# Minibinder design against an Agathobacter Spo0A homolog

The target is the stage 0 sporulation protein A homolog from Agathobacter.

Target sequence: MLRIGICDDSAEAWQHMLQLCQKYYENNTDAFEYKMYKNAEEVLEYCDDEENQKIDILFLDIEMDGLSGIKLKERVLKLDKIWRIAFVSSHDEKMIDSFGIKTIDFIRKPAGYMDVKAVLEKVLIEKCENVGISYLSETGQNIIIYAEDIRYIEAQGKYAYIYTNGQNFVGINISEIEKRLEDSSVIRVHKSYMVNLEYATLRNGKLSIRDMDIEIPIGRSYKENVKRLYHEYGERMARRRM

Starting binder: MKTPLEQFADGLQEQQRQAEEAVRRDPGVRHIEVIVNTPSYHLDALFKVDDDGRPLMYELIVRPKPPQ

This is the structural model for those sequences.
């Protein structure tokens, strides 16, 4: 479920943004969630609660407070619970100074539909390209693995071995990985295996992985779902080439 | 007939109206959930009451409905 944050101290402004976002999603069949923040403190408070879920895109008014707005920009770019930010401002000169790794766009007030549409399209594309898992290793290192790098995953007791195009990893349990990768091309195919459909070929009820000498079995209860997802993925890739 | 976007806008206004009525009935209320159904959407909004007694929406879950 996509989560959209809107931070603005004007109810009229966030209602306007809310309607523009909903116009973009008017034909969408999935549920989404909107979060409204009246000020910087509410955004920070939301992010400090470990039980709160990540926000995929925050529309942030950089003109809410003079000094606080500037400090919020710097802090929000470092927050783990905010994935991408679109800054909203009446002043062009401030937009250049707000660029960072998480900055997806700048919108001049008043926001138009085309401005919001462009942001939401970029978020969708980048989210598809950057779906992945992150966790702490046994040595306390932050591990980040993007779905596009994963070839397959094999369960080994309570842990999973994650095979990539480069380094291999020991991860968390395979069921937790499955939940975190549910929006990706990496799917569960067996009680002990997940496979990235981007690199897989389905032949004779088994999956071979491109550039690897392995065939992965499909569990009996997974066969129909895997066939459906394999077909759907193939159709989606064919449409992208057109 | 109203478009899905018009239904959404109307739904937001109805949610605000119901939240304000809830505060009038119980001035001590601090959190309000308002569910509004339109032909196109199930809208589930959460409100919190500010120091002036005004309900402010802080969360909205939008669930599209199948075509009728």
């Amino acid at each position: 479920m996509l989560r959209i944050g809107i931070c603005d101290d004007s109810a009229e402004a966030w209602q306007h943004m809310l309607q523009l976002c909903q116009k973009y999603y008017e034909n969408n069949t999935d549920a989404f969630e909107y979060k409204m923040y009246k000020n910087a403190e509410e955004v920070l408070e939301y992010c400090d609660d470990e039980e709160n879920q990540k926000i995929d895109i925050l529309f942030l008014d950089i003109e809410m407070d003079g000094l606080s707005g500037i400090k919020l920009k710097e802090r929000v770019l470092k927050l783990d619970k905010i994935w991408r930010i679109a800054f909203v401002s009446s002043h062009d000169e401030k937009m250049i100074d707000s660029f960072g790794i998480k900055t997806i766009d700048f919108i001049r007030k008043p926001a138009g539909y085309m401005d919001v549409k462009a942001v939401l399209e970029k978020v969708l594309i980048e989210k598809c390209e950057n779906v992945g898992i992150s966790y702490l290793s046994e040595t306390g290192q932050n591990i980040i693995i993007y779905a596009e790098d994963i070839r397959y995953i094999e369960a080994q007791g309570k842990y999973a071995y994650i095979y990539t195009n480069g380094q291999n990893f020991v991860g968390i349990n395979i069921s937790e990985i499955e939940k975190r990768l549910e929006d990706s091309s990496v799917i569960r195919v067996h009680k002990s295996y997940m496979v990235n459909l981007e690199y897989a070929t389905l032949r004779n009820g088994k999956l071979s992985i491109r550039d690897m000498d392995i065939e992965i079995p499909i569990g009996r209860s997974y066969k129909e779902n895997v066939k459906r997802l394999y077909h759907e993925y193939g159709e989606r890739m064919a449409r992208r080439r057109m | 007939m109203k478009t899905p976007l018009e239904q959404f806008a109307d739904g937001l206004q109805e949610q605000q109206r119901q939240a304000e009525e809830a505060v009038r009935r119980d001035p001590g209320v601090r959190h309000i959930e308002v569910i509004v159904n339109t032909p196109s959407y199930h809208l589930d909004a959460l409100f919190k009451v500010d120091d002036d007694g005004r309900p402010l929406m802080y969360e909205l879950i939008v669930r599209p409905k199948p075509p009728q």

All structures and binding effects described here are computed, not measured.

## The strand pairing

Design 1 is Tyr58→Glu/Leu60→Glu/Val62→Pro/Pro64→Leu, all in the binder's third strand. Tyr58, Leu60 and Val62 form backbone hydrogen bonds with target Met36, Tyr34 and Phe32, respectively, while Pro64 rests on target Thr29 and Asp30. Predicted binding is greatly reduced, and no reliable complex emerges. Proline lacks the backbone NH used in strand pairing, and Glu60 puts a charge where leucine met target Leu18 and Tyr34, so either could be responsible.

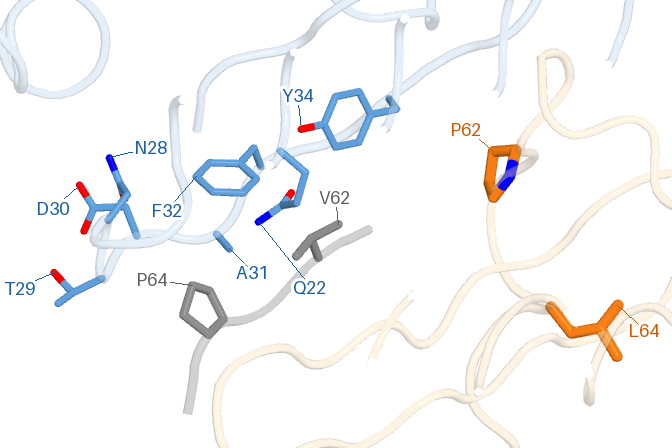
Val62→Pro and Pro64→Leu overlaid on the parent's pose near target Thr29, Asp30 and Phe32, with old side chains gray, new ones orange and target residues blue. In every panel, a dashed line is a polar contact in that particular model; only those that persist from model to model count as bonds in the text.

Design 2 makes Val23→Ala/Met57→Ile/Glu59→Ser/Leu60→Phe. Val23 has no steady target contact, Met57 lies against target Trp14 and Met36, and Leu60 against Leu18 and Tyr34. Glu59 forms a salt bridge with target Lys35 but also sits near the like-charged Glu33. The design scores far below the parent. Ile57 and Phe60 keep the same partners, and Ser59 hydrogen-bonds to Glu33 and Lys35, so the contacts do not explain the drop.

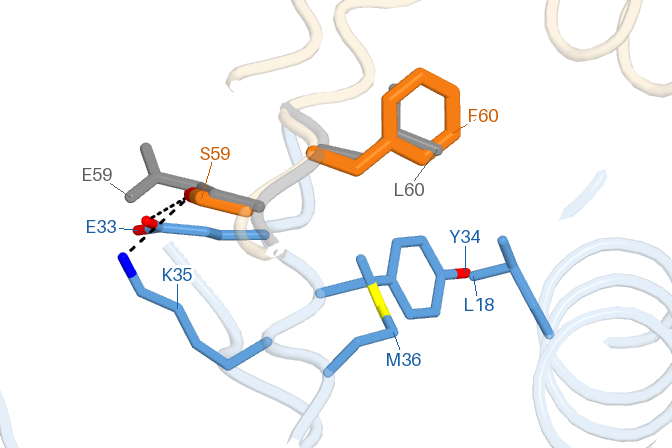
Leu60→Phe and Glu59→Ser beside target Leu18, Glu33, Tyr34 and Lys35.

Design 3 combines Ala22→Gln/His31→Glu/Glu59→His. Of these binder residues, only Glu59 steadily touches the target, at Glu33 and Lys35. The predicted effect is positive, and this design becomes the parent. His59 gives up the salt bridge but hydrogen-bonds to Glu33 and packs against both residues. Relief of charge repulsion may help, although Ser59 also offered that in a design that fell, and the two mutations outside the interface could contribute.

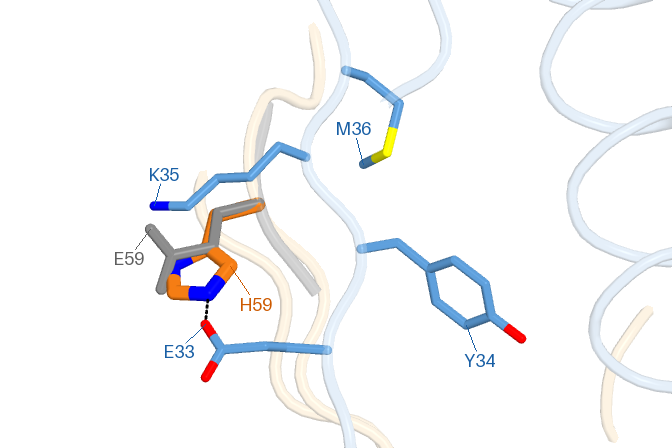
Glu59→His next to target Glu33 and Lys35.

## The strand's end and the target loop

Design 4 introduces Leu12→Phe/Arg54→Val/Val62→Arg/Arg63→Asn. Leu12, in the binder's helix, touches target Leu18, and Val62 pairs with and packs against target Phe32 while also touching Tyr34. Arg63 grazes target Ala31, and Arg54 has no steady partner. This design scores below the parent. Yet Phe12 adds target Trp14 and Gln15, and Arg62 hydrogen-bonds to target Gln22 and the backbone of Tyr25, Asn28 and Asp30. These gains may not repay the lost packing of position 62 on Tyr34, Pro64 on Asp30 and Ala9 on target Gln19.

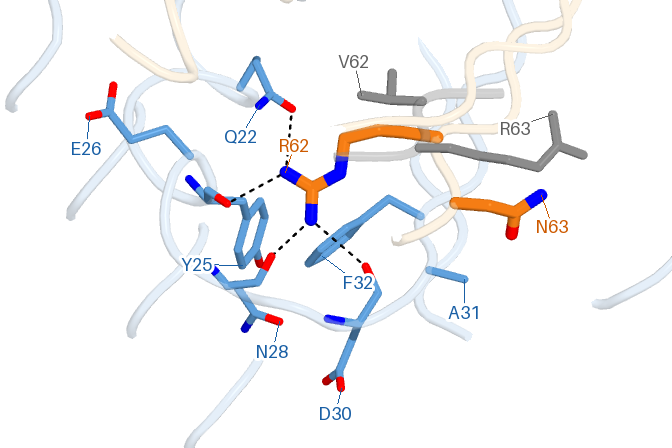
Val62→Arg and Arg63→Asn among target Gln22, Tyr25, Asn28, Asp30, Ala31 and Phe32.

In design 5, the mutations are Met57→Tyr/Ile61→Leu/Val62→Thr/Pro64→His. On the target, Met57 covers Trp14 and Met36, Ile61 brushes Phe32 and Glu33, Val62 meets Phe32 and Tyr34, and Pro64 lies on Thr29, Asp30 and Phe32. The predicted effect is strongly negative. His64 finds backbone hydrogen bonds at target Glu26 and Asn28, but Tyr57 loses Trp14, and neither Thr62 nor His64 packs on Phe32. The binder's helix also loses contacts, so poorer nonpolar packing is a plausible cause.

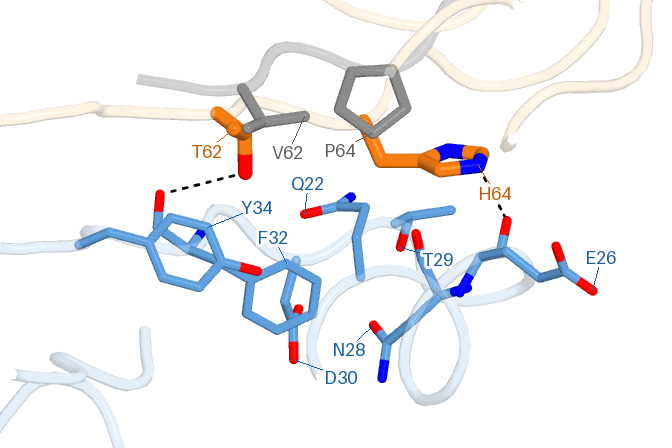
Pro64→His and Val62→Thr near target Glu26, Asn28, Thr29, Phe32 and Tyr34.

Design 6 carries Ala9→Arg/Ile61→Gln/Pro64→Glu. Ala9 sits against target Gln19, Ile61 lightly touches target Phe32 and Glu33, and Pro64 meets the loop at Thr29 and Asp30. Predicted binding is sharply reduced, with no dependable pose. Glu64 may be repelled by Asp30, and arginine may be too large for alanine's place.

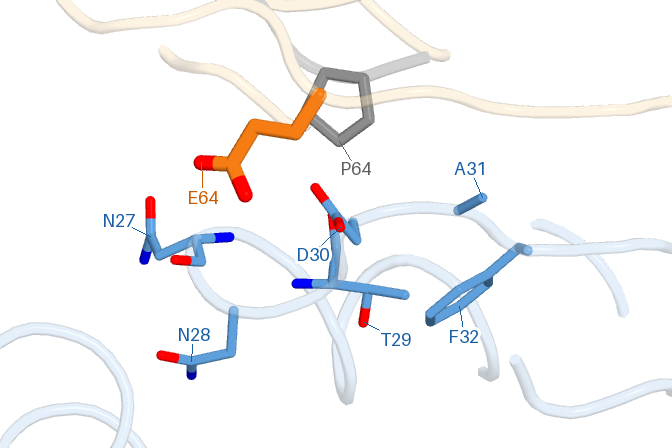
Pro64→Glu by target Thr29, Asp30 and Phe32.

Design 7 is Leu12→Arg/Tyr58→Leu/Ile61→Val/Pro64→Gly. Leu12 packs against target Leu18, Tyr58 pairs with target Met36, and Ile61 and Pro64 have the contacts just described. It scores far below the parent, and its placement on the target is uncertain. Arg12 would bring a charge to a nonpolar contact, while Gly64 would remove proline's packing and rigidity.

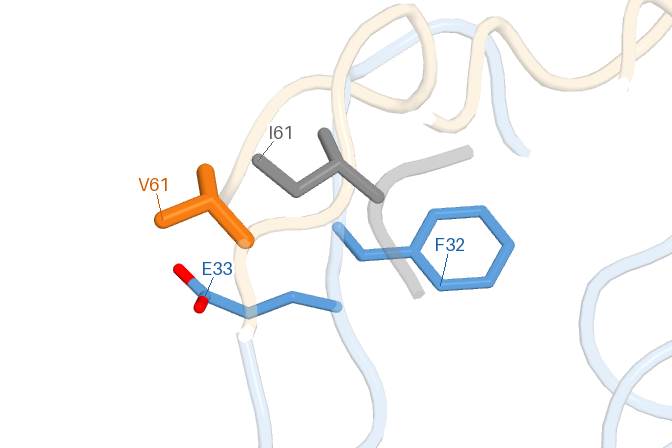
Ile61→Val overlaid on the parent's pose beside target Phe32 and Glu33.

## Around target Glu33, Lys35 and Lys38

Design 8 makes Asp10→Glu/Arg24→Glu/Leu56→Ser/His59→Asn. Asp10 and Arg24 have no steady target contact, Leu56 leans on target Lys38, and His59 hydrogen-bonds to target Glu33 while packing on it and Lys35. Predicted binding is improved, and all four mutations pass into the new parent. Asn59 hydrogen-bonds to both Glu33 and Lys35, Ile61 now packs on Glu33, and Ser56 only skims Lys38. An amide can both donate and accept hydrogen bonds, which probably suits these oppositely charged neighbors, though its contribution is not isolated.

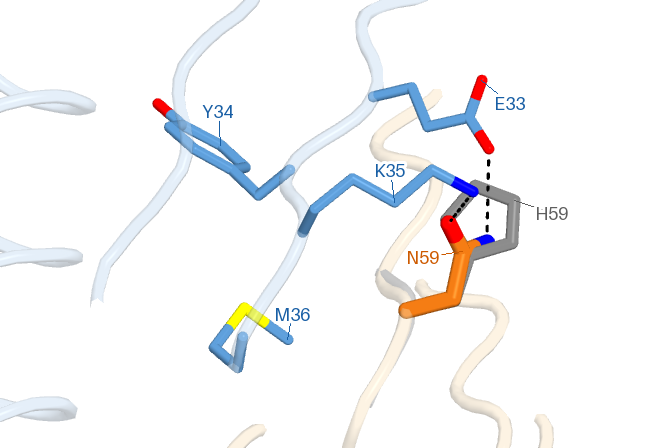
His59→Asn beside target Glu33 and Lys35.

Design 9 combines Tyr41→Phe/Lys48→Met/Ser56→Ala/Val62→Leu. The first three residues have only glancing target contacts: Tyr41 with Gln22 and Glu26, Lys48 with Glu42, and Ser56 with Lys38. Val62 pairs with target Phe32 and packs on Tyr34. The predicted effect is large and negative. Leu62 keeps the pairing but trades Tyr34 for Gln22, Met48 and Ala56 lose touch with the target, and the binder's helix loses contacts with target Gln15 and Gln19. Leucine may fit against Tyr34 less well than the compact valine.

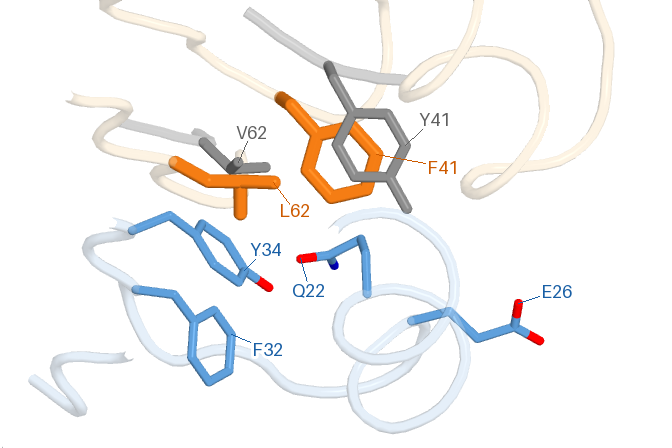
Val62→Leu and Tyr41→Phe near target Gln22, Glu26, Phe32 and Tyr34.

## The helix face and the neighboring strand

Design 10 introduces Leu5→Tyr/Ser56→Leu/Asn59→Pro. Leu5 packs on Gln19, Gln22 and Lys23 of the target helix, Ser56 skims target Lys38, and Asn59 bridges target Glu33 and Lys35. The design scores far below the parent and yields no trustworthy pose. Earlier parents accommodated Leu56, so suspicion falls on the bulk of Tyr5 or on Pro59, which cannot make asparagine's hydrogen bonds and may distort the strand.

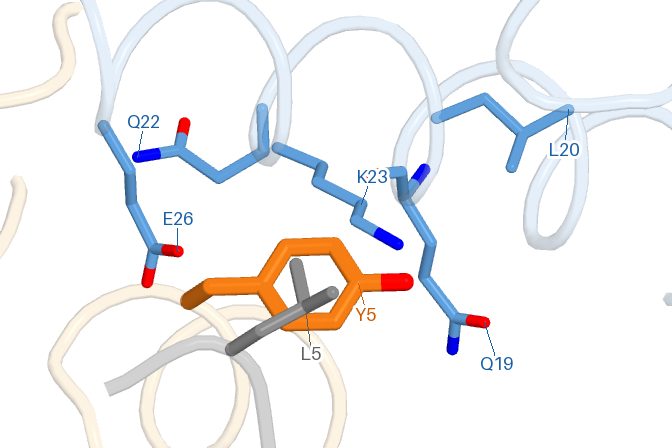
Leu5→Tyr against target Gln19, Gln22 and Lys23.

In design 11, the mutations are Phe8→Thr/Asp50→Glu/Ser56→Glu/Asn59→Trp. Phe8 spans target Leu18, Gln19 and Gln22. Asp50 forms a salt bridge with target Lys38, which Ser56 brushes, and Asn59 bonds to Glu33 and Lys35. Predicted binding is much reduced. Glu50 and Glu56 both form salt bridges with Lys38, but Thr8 reaches only Gln22 and Trp59 loses Lys35. The added charge pairing apparently cannot offset such losses.

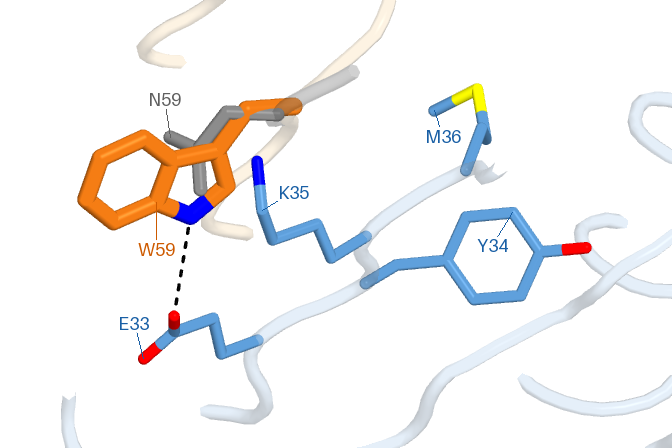
Asn59→Trp near target Glu33 and Lys35.

Design 12 carries Leu60→Lys/Arg63→Gln/Pro64→Tyr. Leu60 pairs with and packs on target Tyr34, Arg63 grazes target Ala31, and Pro64 rests on target Thr29 and Asp30. The predicted effect is strongly negative, with no convincing bound arrangement. Like Glu60 earlier, Lys60 would place a charge in nonpolar surroundings, though both designs also replace Pro64.

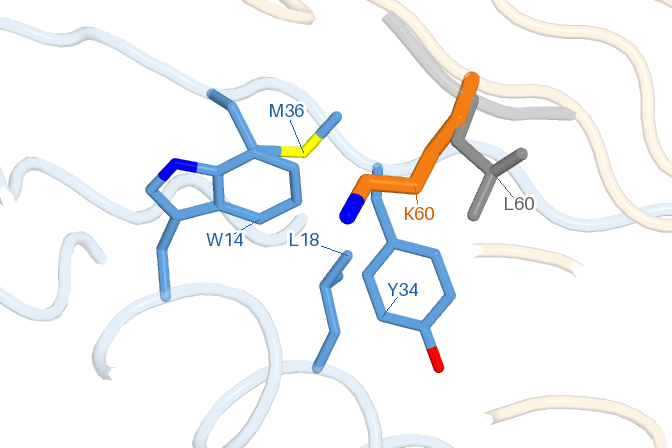
Leu60→Lys overlaid on the parent's pose among target Trp14, Leu18, Tyr34 and Met36.

Design 13 is Ala9→Asp/Asn59→His/Val62→Ala/Pro64→Arg. On the target, Ala9 touches Gln19, Asn59 bonds to Glu33 and Lys35, Val62 packs on Tyr34, and Pro64 meets Thr29 and Asp30. It scores far below the parent. Asp9 keeps Gln19, but His59 loses the Lys35 hydrogen bond, Ala62 loses Tyr34, and Arg64 shifts from Asp30 toward target Glu26 and Asn28. Since an earlier parent carried His59, the other mutations and thinner helix packing probably account for much of the fall.

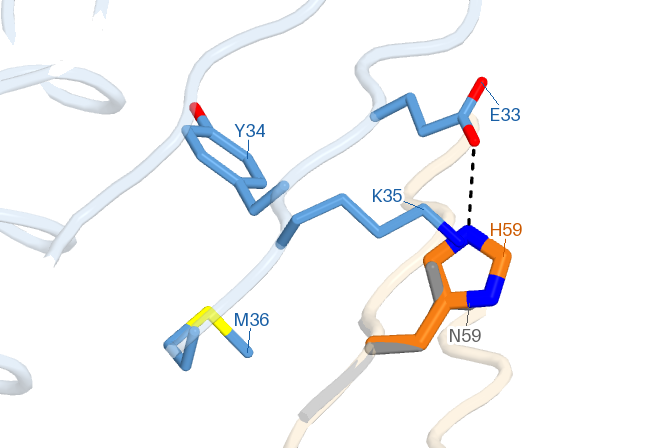
Asn59→His beside target Glu33 and Lys35.

Design 14 makes Ala9→Leu/Tyr58→Phe/Asn59→Met/Leu60→Val. Ala9 touches target Gln19, Tyr58 and Leu60 pair with target Met36 and Tyr34, and Asn59 bonds to Glu33 and Lys35. Predicted binding is reduced. The strand pairing survives and Leu9 still meets Gln19, but Met59 packs without hydrogen bonding. That loss may matter, as may the disappearance of the salt bridge from Asp50 to target Lys38 and of some helix contacts.

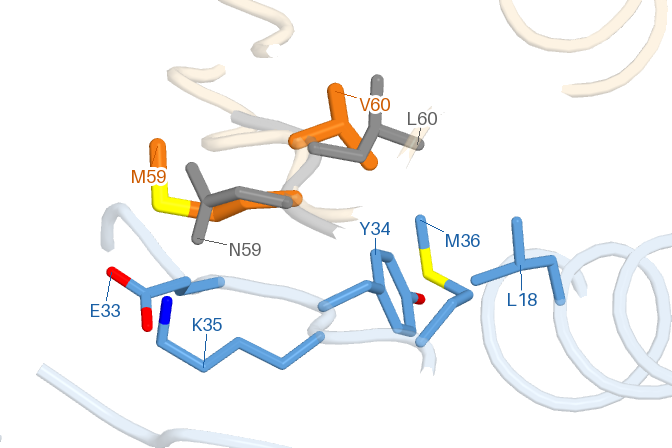
Asn59→Met and Leu60→Val near target Leu18, Glu33, Tyr34 and Lys35.

Design 15 combines Phe8→Ile/Leu12→Ser/Ile61→Lys. Phe8 covers target Leu18, Gln19 and Gln22, Leu12 meets target Gln15 and Leu18, and Ile61 packs on target Glu33. The design scores far below the parent, and no pose can be assigned with confidence. Shrinking both helix residues probably uncovers Leu18, outweighing any attraction between Lys61 and Glu33.

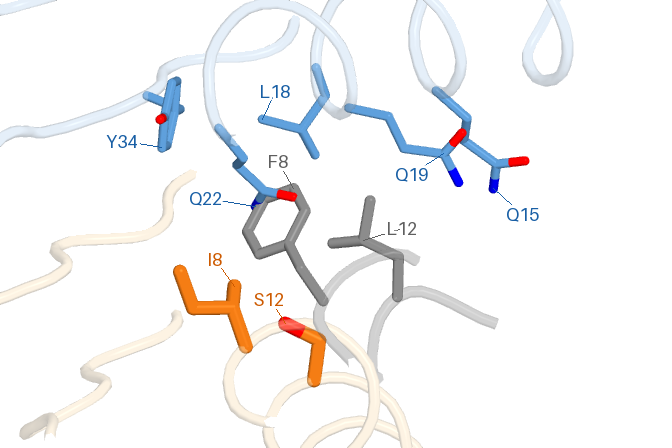
Phe8→Ile and Leu12→Ser facing target Gln15, Leu18, Gln19 and Gln22.

## What the target wants from a binder

The best design is design 8, which carries Asp10→Glu/Ala22→Gln/Arg24→Glu/His31→Glu/Leu56→Ser/Glu59→Asn relative to the start. Its predicted binding is greatly improved, and its interface is modelled with confidence.

Final binder: MKTPLEQFAEGLQEQQRQAEEQVERDPGVREIEVIVNTPSYHLDALFKVDDDGRPSMYNLIVRPKPPQ

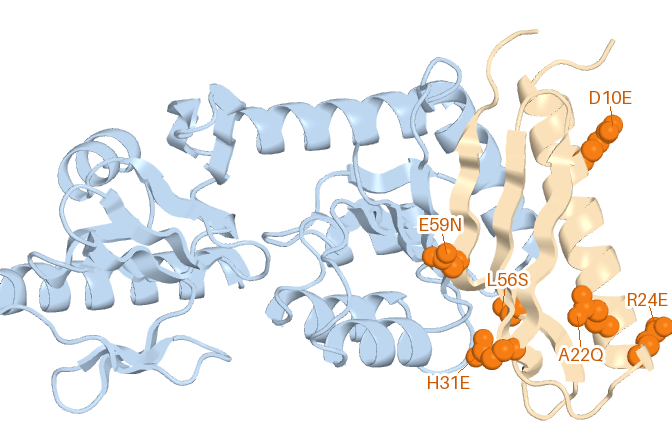
The final complex, with the target pale blue, the binder pale orange and side chains that differ from the start shown as orange spheres.

Because mutations always came in groups, preferences at single positions are inferences. The predictions favor a binder strand that pairs through positions 58, 60 and 62 with target Met36, Tyr34 and Phe32. Along it, they favor nonpolar side chains: Met57 against Trp14 and Met36, Leu60 and Val62 against Tyr34, and Pro64 on the loop at Thr29 and Asp30. Position 59 does best with a small neutral amide that bonds to both Glu33 and Lys35, and an acid at position 50 complements target Lys38.

On the binder's helix, the predictions favor large hydrophobic residues at 5, 8 and 12, with a small alanine at 9, covering the target helix from Gln15 to Lys23. They disfavor proline within the paired strand, charges at 12 or 60, smaller residues at 8, and replacing Val62 or Pro64, even when the substitute gains hydrogen bonds.